Student: The target is thioredoxin, a small redox protein. Its sequence is: MEIIILGSGCPNCRKLEENAKKAAAELKIKAKFSKITDYAKMAEYGISATPALVIDGEVVLSGTYSSAQAIKEILGDYI

The starting antibody Fv is: VH: QVQLQQSGAELVRPGTSVKVSCKASGYSSTSSIMEWIKQRPGQGLEWIGVILHVNGFANYNEKFRVKATLTADKSSSTAYMQLSSLTSDDSAVYFCARRREHYWGQGTLVTVSA VL: DIVMTQAAPSVPVTPGESVSISCRSSKSLDSPDGENNLFWFLQRPGQSPQVLIYRVSDRHSGVPDRFSGSGSGTAFTLRISRVEAEDVGVYYCMQRRKGPVTFGSGTRLEIK

Folding the sequences together gives this model.
């Protein structure tokens, strides 16, 4: 499972990353985490706002962060 | 066993809108990422987008970003797709598909006729 | 968008024989986690597509072991051994490596 955080390193971006890592750890998922901060590369995902969460190439969240529990519910559909 | 039940066939006029539903039932029906796929006769399959019940977030294929609006009602385990400004190019069978376990609904035929 | 190409629009087969269906992607589907999100679906006449294979080679529950998938990078193959009459339909490959999700154009399996 590949999990990508799209964002410039803002507080919400860090919170999203923390919560995504916590959710994956709680589900015992072997995930590869990456961050993309380059705006040109982020635009390739078609997002309108940062931060964004990408799971296996699919944008599942844009423009805010989510709780670890909400991210666990999302990750449950990918395992 | 999860089942996906889609709403019935639609015959509609150009320039109008239509809303197709997809209800999940059975064990494990309460969570889901629901996808929508278009198939025209003799054509391949086109991914429209995905709707997440947990937060209402929708992600679209850019080709369909203006045409389609995806929503979900978590309490009824139902996803919806609204197609706007209908033209004959929108005549197709539309499938919902559960991201988890990859089950597909039976399809909804939409026919746009003057 | 990643273009998925199935060069053969149809493949004739005699029941009991084996057949291979090819799919190529315009970009590598290899990911940093070592997984390829390449799927195979069968759409029988008048039915919805059903998943056969996920992650290149993993059979979905209830799919006979005479269906097997292989490949990496940009080239993938679905092999069907001991073809039966119920295997008739259109086979699609699909990628989830990068959005939007895209499908191959389909390969019709026909009994000759």
């Amino acid at each position: 499972m590949e999990i990508i955080i799209l964002g410039s390193g803002c507080p919400n971006c860090r919170k999203l990353e923390e919560n995504a890592k916590k959710a994956a750890a709680e589900l015992k998922i072997k995930a590869k985490f990456s961050k993309i901060t380059d705006y040109a590369k982020m635009a390739e995902y078609g997002i309108s706002a940062t931060p964004a969460l990408v799971i296996d190439g699919e944008v599942v969240l844009s423009g805010t962060y989510s709780s670890a529990q909400a991210i666990k519910e999302i990750l449950g559909d990918y395992i | 066993q999860v089942q996906l039940q889609q709403s019935g066939a639609e015959l509609v006029r150009p320039g109008t809108s239509v809303k197709v539903s997809c209800k999940a039932s059975g064990y494990s029906s309460t969570s889901s990422i629901m996808e929508w796929i278009k198939q025209r006769p003799g054509q391949g399959l086109e991914w429209i987008g995905v709707i997440l019940h947990v937060n209402g977030f929708a992600n679209y294929n850019e080709k369909f970003r203006v045409k389609a609006t995806l929503t979900a009602d978590k309490s009824s385990s139902t996803a919806y797709m609204q197609l706007s400004s209908l033209t004959s190019d929108d005549s197709a069978v539309y499938f919902c598909a559960r991201r988890r376990e990859h089950y597909w609904g039976q399809g909804t035929l939409v026919t746009v006729s003057a | 968008d990643i273009v998925m190409t199935q060069a053969a629009p149809s493949v004739p087969v005699t029941p009991g024989e084996s057949v291979s269906i090819s799919c190529r992607s315009s970009k590598s589907l290899d990911s940093p986690d070592g997984e390829n999100n390449l799927f195979w679906f069968l759409q029988r006449p008048g039915q919805s597509p059903q998943v056969l294979i996920y992650r290149v080679s993993d059979r979905h529950s209830g799919v006979p072991d005479r269906f097997s998938g292989s490949g990496s990078g940009t080239a993938f193959t679905l092999r069907i051994s001991r073809v039966e009459a119920e295997d008739v339909g259109v086979y699609y490959c699909m990628q989830r490596r990068k959005g939007p999700v895209t499908f191959g154009s389909g390969t019709r399996l026909e009994i000759k």

Where does it sit?

Tutor: On an acid-rich surface that includes the strand from E58 to S62, the helical stretch from A70 to Y78, and M1, E2 and E44. All structures and outcomes here are computed, and none comes from an experiment. Numbering runs sequentially along each chain, not by an antibody scheme, and residues without a chain label are the target's.

Student: With the start as the incumbent, the first design swaps heavy-chain S to V at position 32 and light-chain R to T at position 97. What happens?

Tutor: The pair is predicted to impair binding. In the incumbent, the CDR-H1 serine grazes D77 and the CDR-L3 arginine forms a salt bridge with E2. Threonine cannot supply that charge, a plausible cost, but the variant has no reliable pose to confirm it.

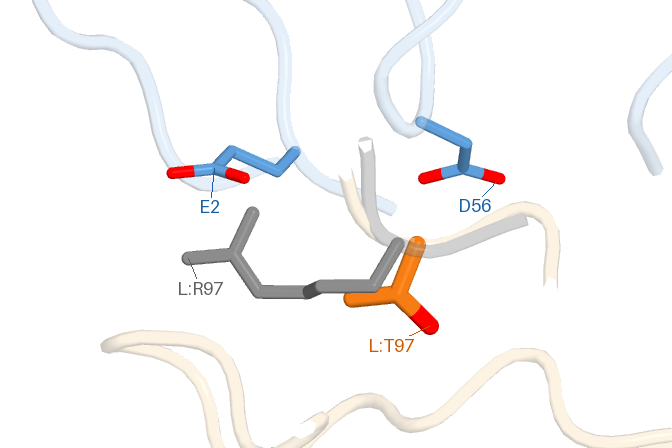
Light-chain R to T at position 97, overlaid on the earlier pose near E2 and D56, with the old side chain gray, the new one orange and target residues blue. Throughout, dashed lines are the polar contacts of just the one model drawn; the text goes by what most predictions agree on, which may be fewer bonds.

Student: What about heavy-chain R to E at position 100, with light-chain D to Y at position 33?

Tutor: This is predicted to be strongly deleterious. The CDR-H3 arginine rests against D77, while the CDR-L1 aspartate hydrogen-bonds to the backbone of M1 and E2. The new pose is uncertain, but glutamate could repel D77, and bulky tyrosine may disrupt those bonds.

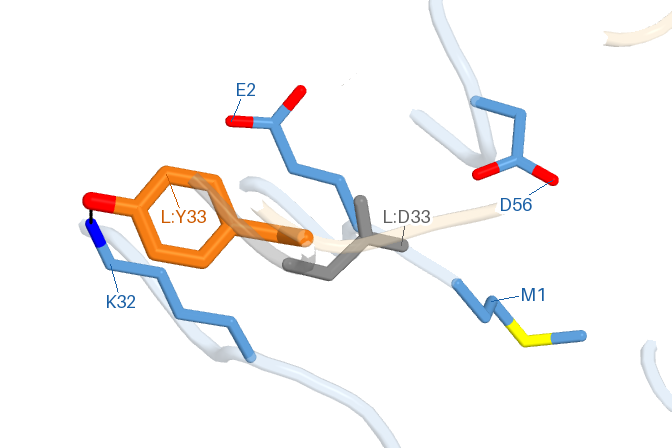
Light-chain D to Y at position 33, shown with M1, E2, K32 and D56.

Student: And heavy-chain V to L at position 54, with heavy-chain N to D at position 55?

Tutor: They are predicted to diminish binding. In CDR-H2, the valine nestles against A70, E73 and I74, and the asparagine skims V60, L61 and I74. Leucine may fit less well, or aspartate may be unwelcome beside nonpolar residues. Without a dependable pose, both remain guesses.

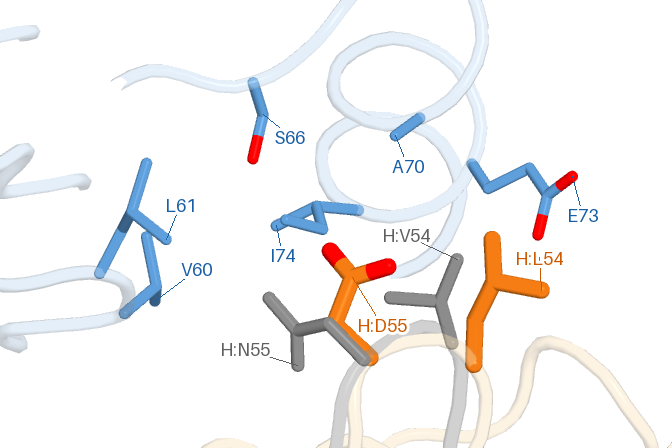
Heavy-chain V to L at position 54 and N to D at position 55, overlaid on the earlier pose with V60, L61, A70, E73 and I74.

Student: Suppose we take heavy-chain V to H at position 54 and heavy-chain N to M at position 59.

Tutor: That is predicted to impair binding severely, and the placement becomes uncertain. The asparagine only brushes V59, whereas the valine lies against the helix. A larger, polar histidine may suit that spot poorly, though methionine could share the blame.

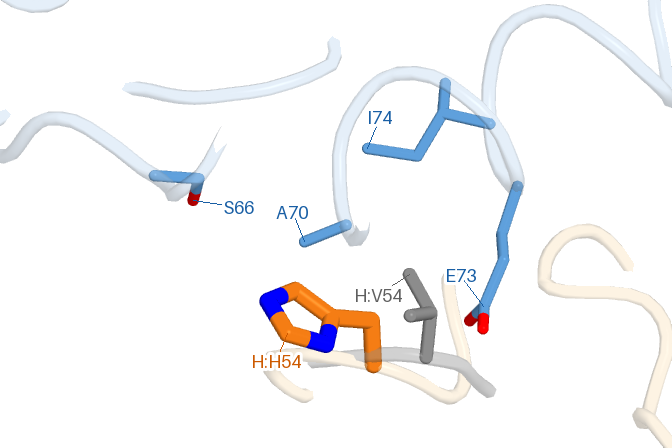
Heavy-chain V to H at position 54, shown with S66, A70, E73 and I74.

Student: How about heavy-chain V to I at position 50 and heavy-chain L to T at position 52?

Tutor: The combination is predicted to be neutral, so the incumbent stays. Isoleucine extends a faint contact with E58 to V59 and V60. Threonine keeps leucine's contact with I74 but trades packing against V60 for a hydrogen bond to its backbone. Heavy-chain E35 also stops crowding the like-charged E58. Gains and losses may cancel.

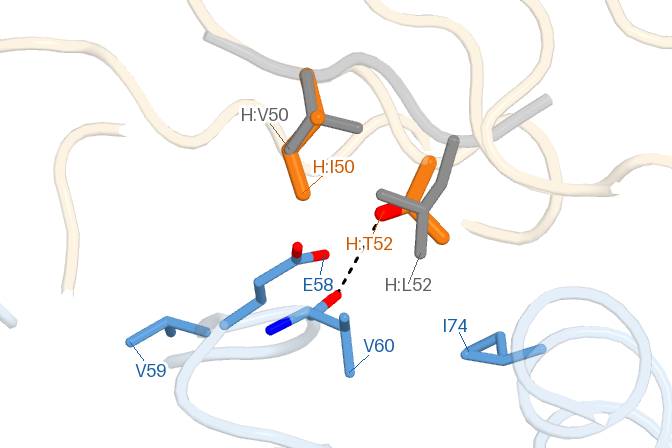
Heavy-chain L to T at position 52 and V to I at position 50, shown with E58, V59, V60 and I74.

Student: Next is heavy-chain R to S at position 99, with light-chain G to N at position 99.

Tutor: These swaps are predicted to diminish binding sharply. The CDR-H3 arginine pairs with E58 and leans on Y78, and serine has neither its charge nor its reach. The CDR-L3 glycine just grazes G57. No trustworthy pose emerges, so blaming the lost arginine is an inference.

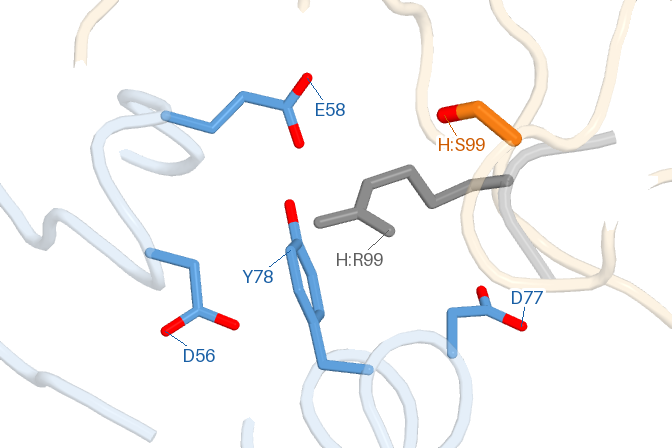
Heavy-chain R to S at position 99, overlaid on the earlier pose with D56, E58, D77 and Y78.

Student: What of light-chain N to S at position 37 and light-chain R to N at position 97?

Tutor: They are predicted to be deleterious. The original asparagine's light touch on D56 and the arginine's bridge to E2 vanish, and neither replacement holds a lasting contact. Light-chain R96 also loses its bridge to E58, and light-chain D33 its bond to the M1 backbone, suggesting that the disturbance spreads.

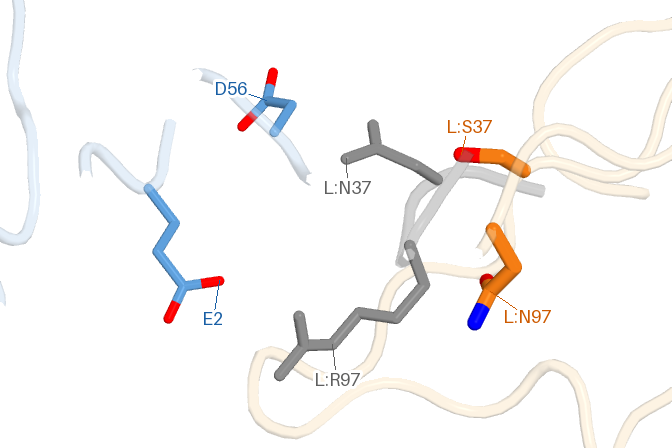
Light-chain R to N at position 97 and N to S at position 37, shown with E2 and D56.

Student: Then heavy-chain S to W at position 31, with heavy-chain R to P at position 99?

Tutor: This design is predicted to impair binding, and its pose is unresolved. Tryptophan adds bulk where the CDR-H1 serine skims D77. Proline cannot replace arginine's bridge to E58 and may constrain CDR-H3. Either swap could matter.

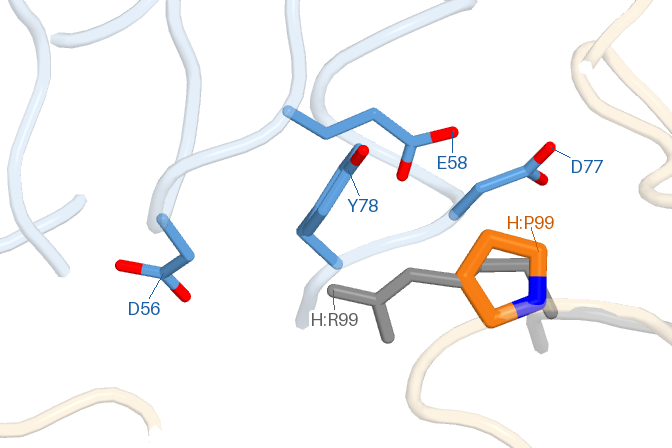
Heavy-chain R to P at position 99, shown with D56, E58, D77 and Y78.

Student: And heavy-chain R to E at position 99, with light-chain R to I at position 55?

Tutor: The pair is predicted to be highly deleterious. Glutamate puts a negative charge where E58 had a positive partner, and isoleucine removes a CDR-L2 arginine that brushes Y78. The pose is unreliable, but serine, proline and glutamate all forfeit the same salt bridge. That points to its importance, although each comes with a second swap.

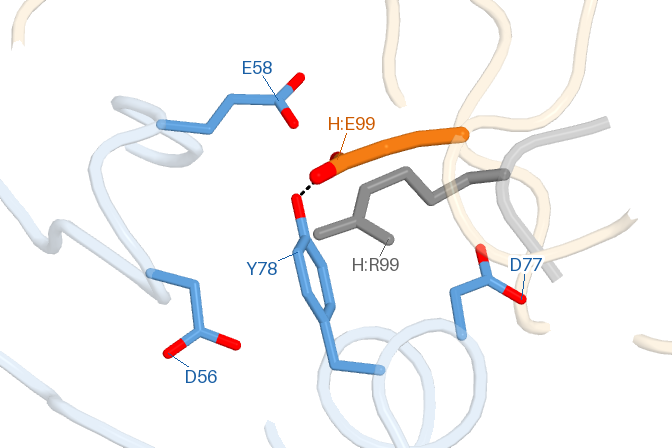
Heavy-chain R to E at position 99, shown with D56, E58, D77 and Y78.

Student: What about heavy-chain V to S at position 54 and light-chain D to Y at position 33?

Tutor: Together they are predicted to diminish binding, with no well-defined pose. Serine offers the helix less nonpolar surface. With leucine and histidine also appearing in poorer designs, valine's compact, branched shape may be what fits. Tyrosine would relieve the aspartate's charge conflict with D56, but again may cost its bonds to M1 and E2.

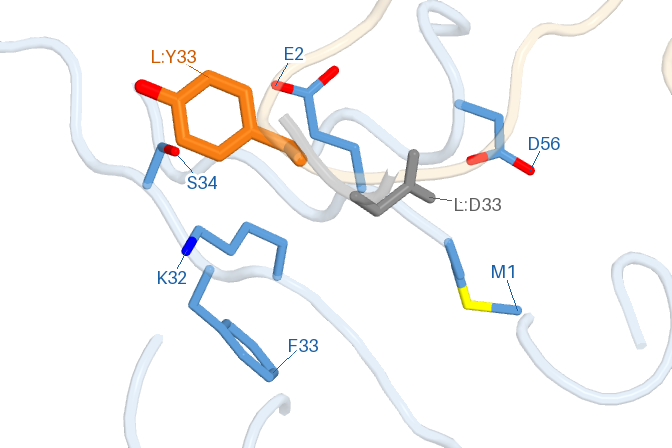
Light-chain D to Y at position 33, overlaid on the earlier pose with M1, E2, K32 and D56.

Student: How do light-chain P to S at position 32 and light-chain G to Q at position 99 fare?

Tutor: They are predicted to improve binding, and this design becomes the incumbent. Proline simply rests against E2 and K32, whereas serine hydrogen-bonds to E2 and makes a backbone bond with K32. Where glycine grazes G57, glutamine lies along E58 and bonds to the V59 backbone. Heavy-chain R99 gains packing against E58, and heavy-chain E35 no longer crowds that acid. The added hydrogen bonds probably help, but the credit cannot be divided.

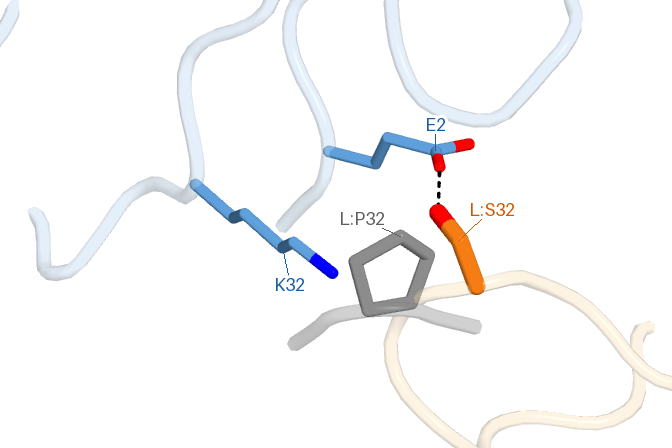
Light-chain P to S at position 32, shown with E2 and K32.

Student: From there, what about heavy-chain L to R at position 52 and light-chain R to N at position 97?

Tutor: That is predicted to be deleterious. The new arginine keeps leucine's contact with V60, bridges to E58 and hydrogen-bonds to Y78, but gives up I74. The light-chain arginine only grazes G57 in this incumbent, and asparagine makes no stable contact. Meanwhile light-chain S32 loses its bonds to E2 and K32. New contacts apparently fail to repay those displaced.

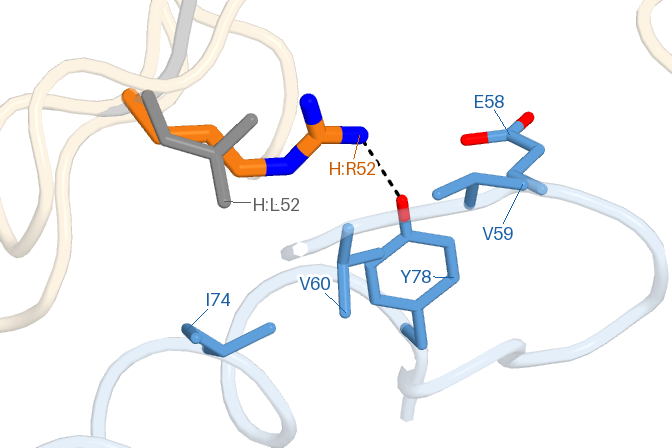
Heavy-chain L to R at position 52, shown with E58, V59, V60, I74 and Y78.

Student: And light-chain N to T at position 36, with light-chain V to L at position 101?

Tutor: These are predicted to boost binding, giving a new incumbent. Neither original residue consistently touches the target, nor does threonine, and leucine only just reaches E58. Light-chain D33 gains packing against E2, but light-chain S32 loses its bond to K32 and heavy-chain E35 approaches E58 again. The contacts do not explain the gain.

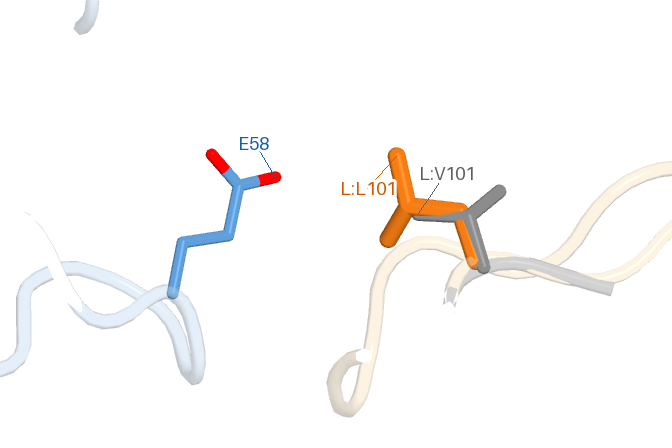
Light-chain V to L at position 101, shown with E58.

Student: Now heavy-chain L to T at position 52, with light-chain K to R at position 98?

Tutor: The pair is predicted to be beneficial and takes over as the incumbent. Threonine again bonds to the V60 backbone while keeping I74. Arginine retains lysine's contact with Y45 but drops its bond to the E44 backbone. Heavy-chain S32 gains a bond to the E73 backbone, and heavy-chain R99 settles against E58 and D77, perhaps reflecting a closer fit. Since this threonine also appears in a neutral design, its value may depend on context, or the arginine may be responsible.

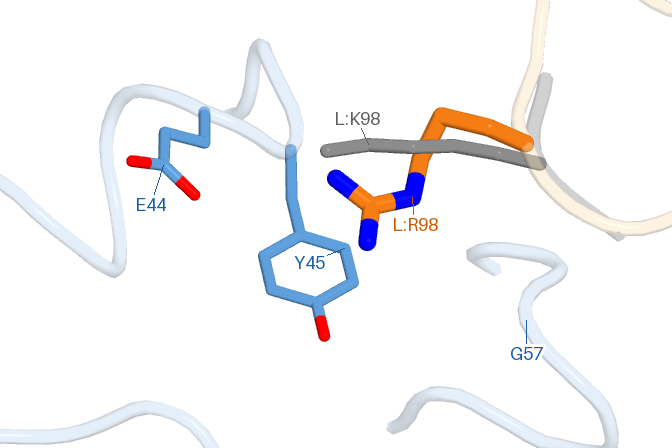
Light-chain K to R at position 98, shown with E44, Y45 and G57.

Student: What about heavy-chain E to G at position 101 and light-chain R to S at position 96?

Tutor: This is predicted to impair binding. Neither the CDR-H3 glutamate nor glycine has a persistent target contact. Serine bonds to the D56 backbone in place of arginine's bridge to E58. Heavy-chain R99 also loses its E58 bridge and its contact with Y78. Heavy-chain R98 gains a bridge to D77, but that seems too little compensation.

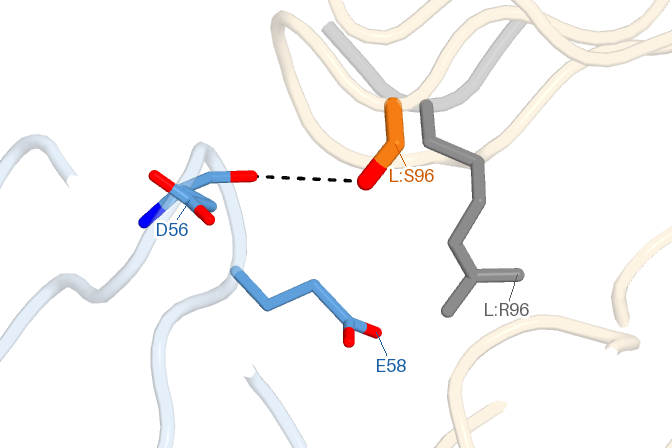
Light-chain R to S at position 96, shown with D56 and E58.

Student: Which design comes out best overall?

Tutor: The incumbent, which carries heavy-chain T52 and light-chain S32, T36, R98, Q99 and L101. It is predicted to improve binding greatly over the start, with a confidently modelled interface. Its sequences are: VH: QVQLQQSGAELVRPGTSVKVSCKASGYSSTSSIMEWIKQRPGQGLEWIGVITHVNGFANYNEKFRVKATLTADKSSSTAYMQLSSLTSDDSAVYFCARRREHYWGQGTLVTVSA VL: DIVMTQAAPSVPVTPGESVSISCRSSKSLDSSDGETNLFWFLQRPGQSPQVLIYRVSDRHSGVPDRFSGSGSGTAFTLRISRVEAEDVGVYYCMQRRRQPLTFGSGTRLEIK

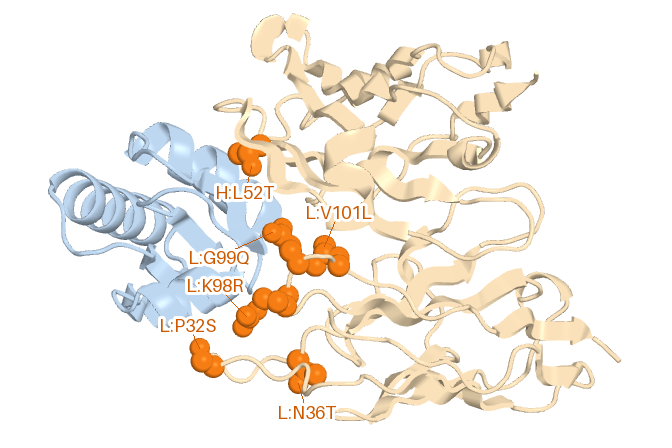
The whole final complex, with the target pale blue, the binder pale orange and side chains that differ from the start as orange spheres.

Student: So what does this target want from a binder?

Tutor: The predictions favor positive charge facing its acids: heavy-chain R99 and light-chain R96 at E58, heavy-chain R100 beside D77, and light-chain R97 near E2. They favor nonpolar contact from heavy-chain I33 against V60 and Y78, F57 along V59 to S62, and a compact V54 against the helix. Polar side chains suit the exposed backbone, with heavy-chain T52 at V60, light-chain Q99 at V59, and light-chain S32 and D33 around M1, E2 and K32.

They disfavor removing or reversing those arginine charges, replacing heavy-chain V54, putting tyrosine at light-chain position 33, and adding contacts that displace existing ones. Because every swap comes paired, these preferences for individual positions remain inferences.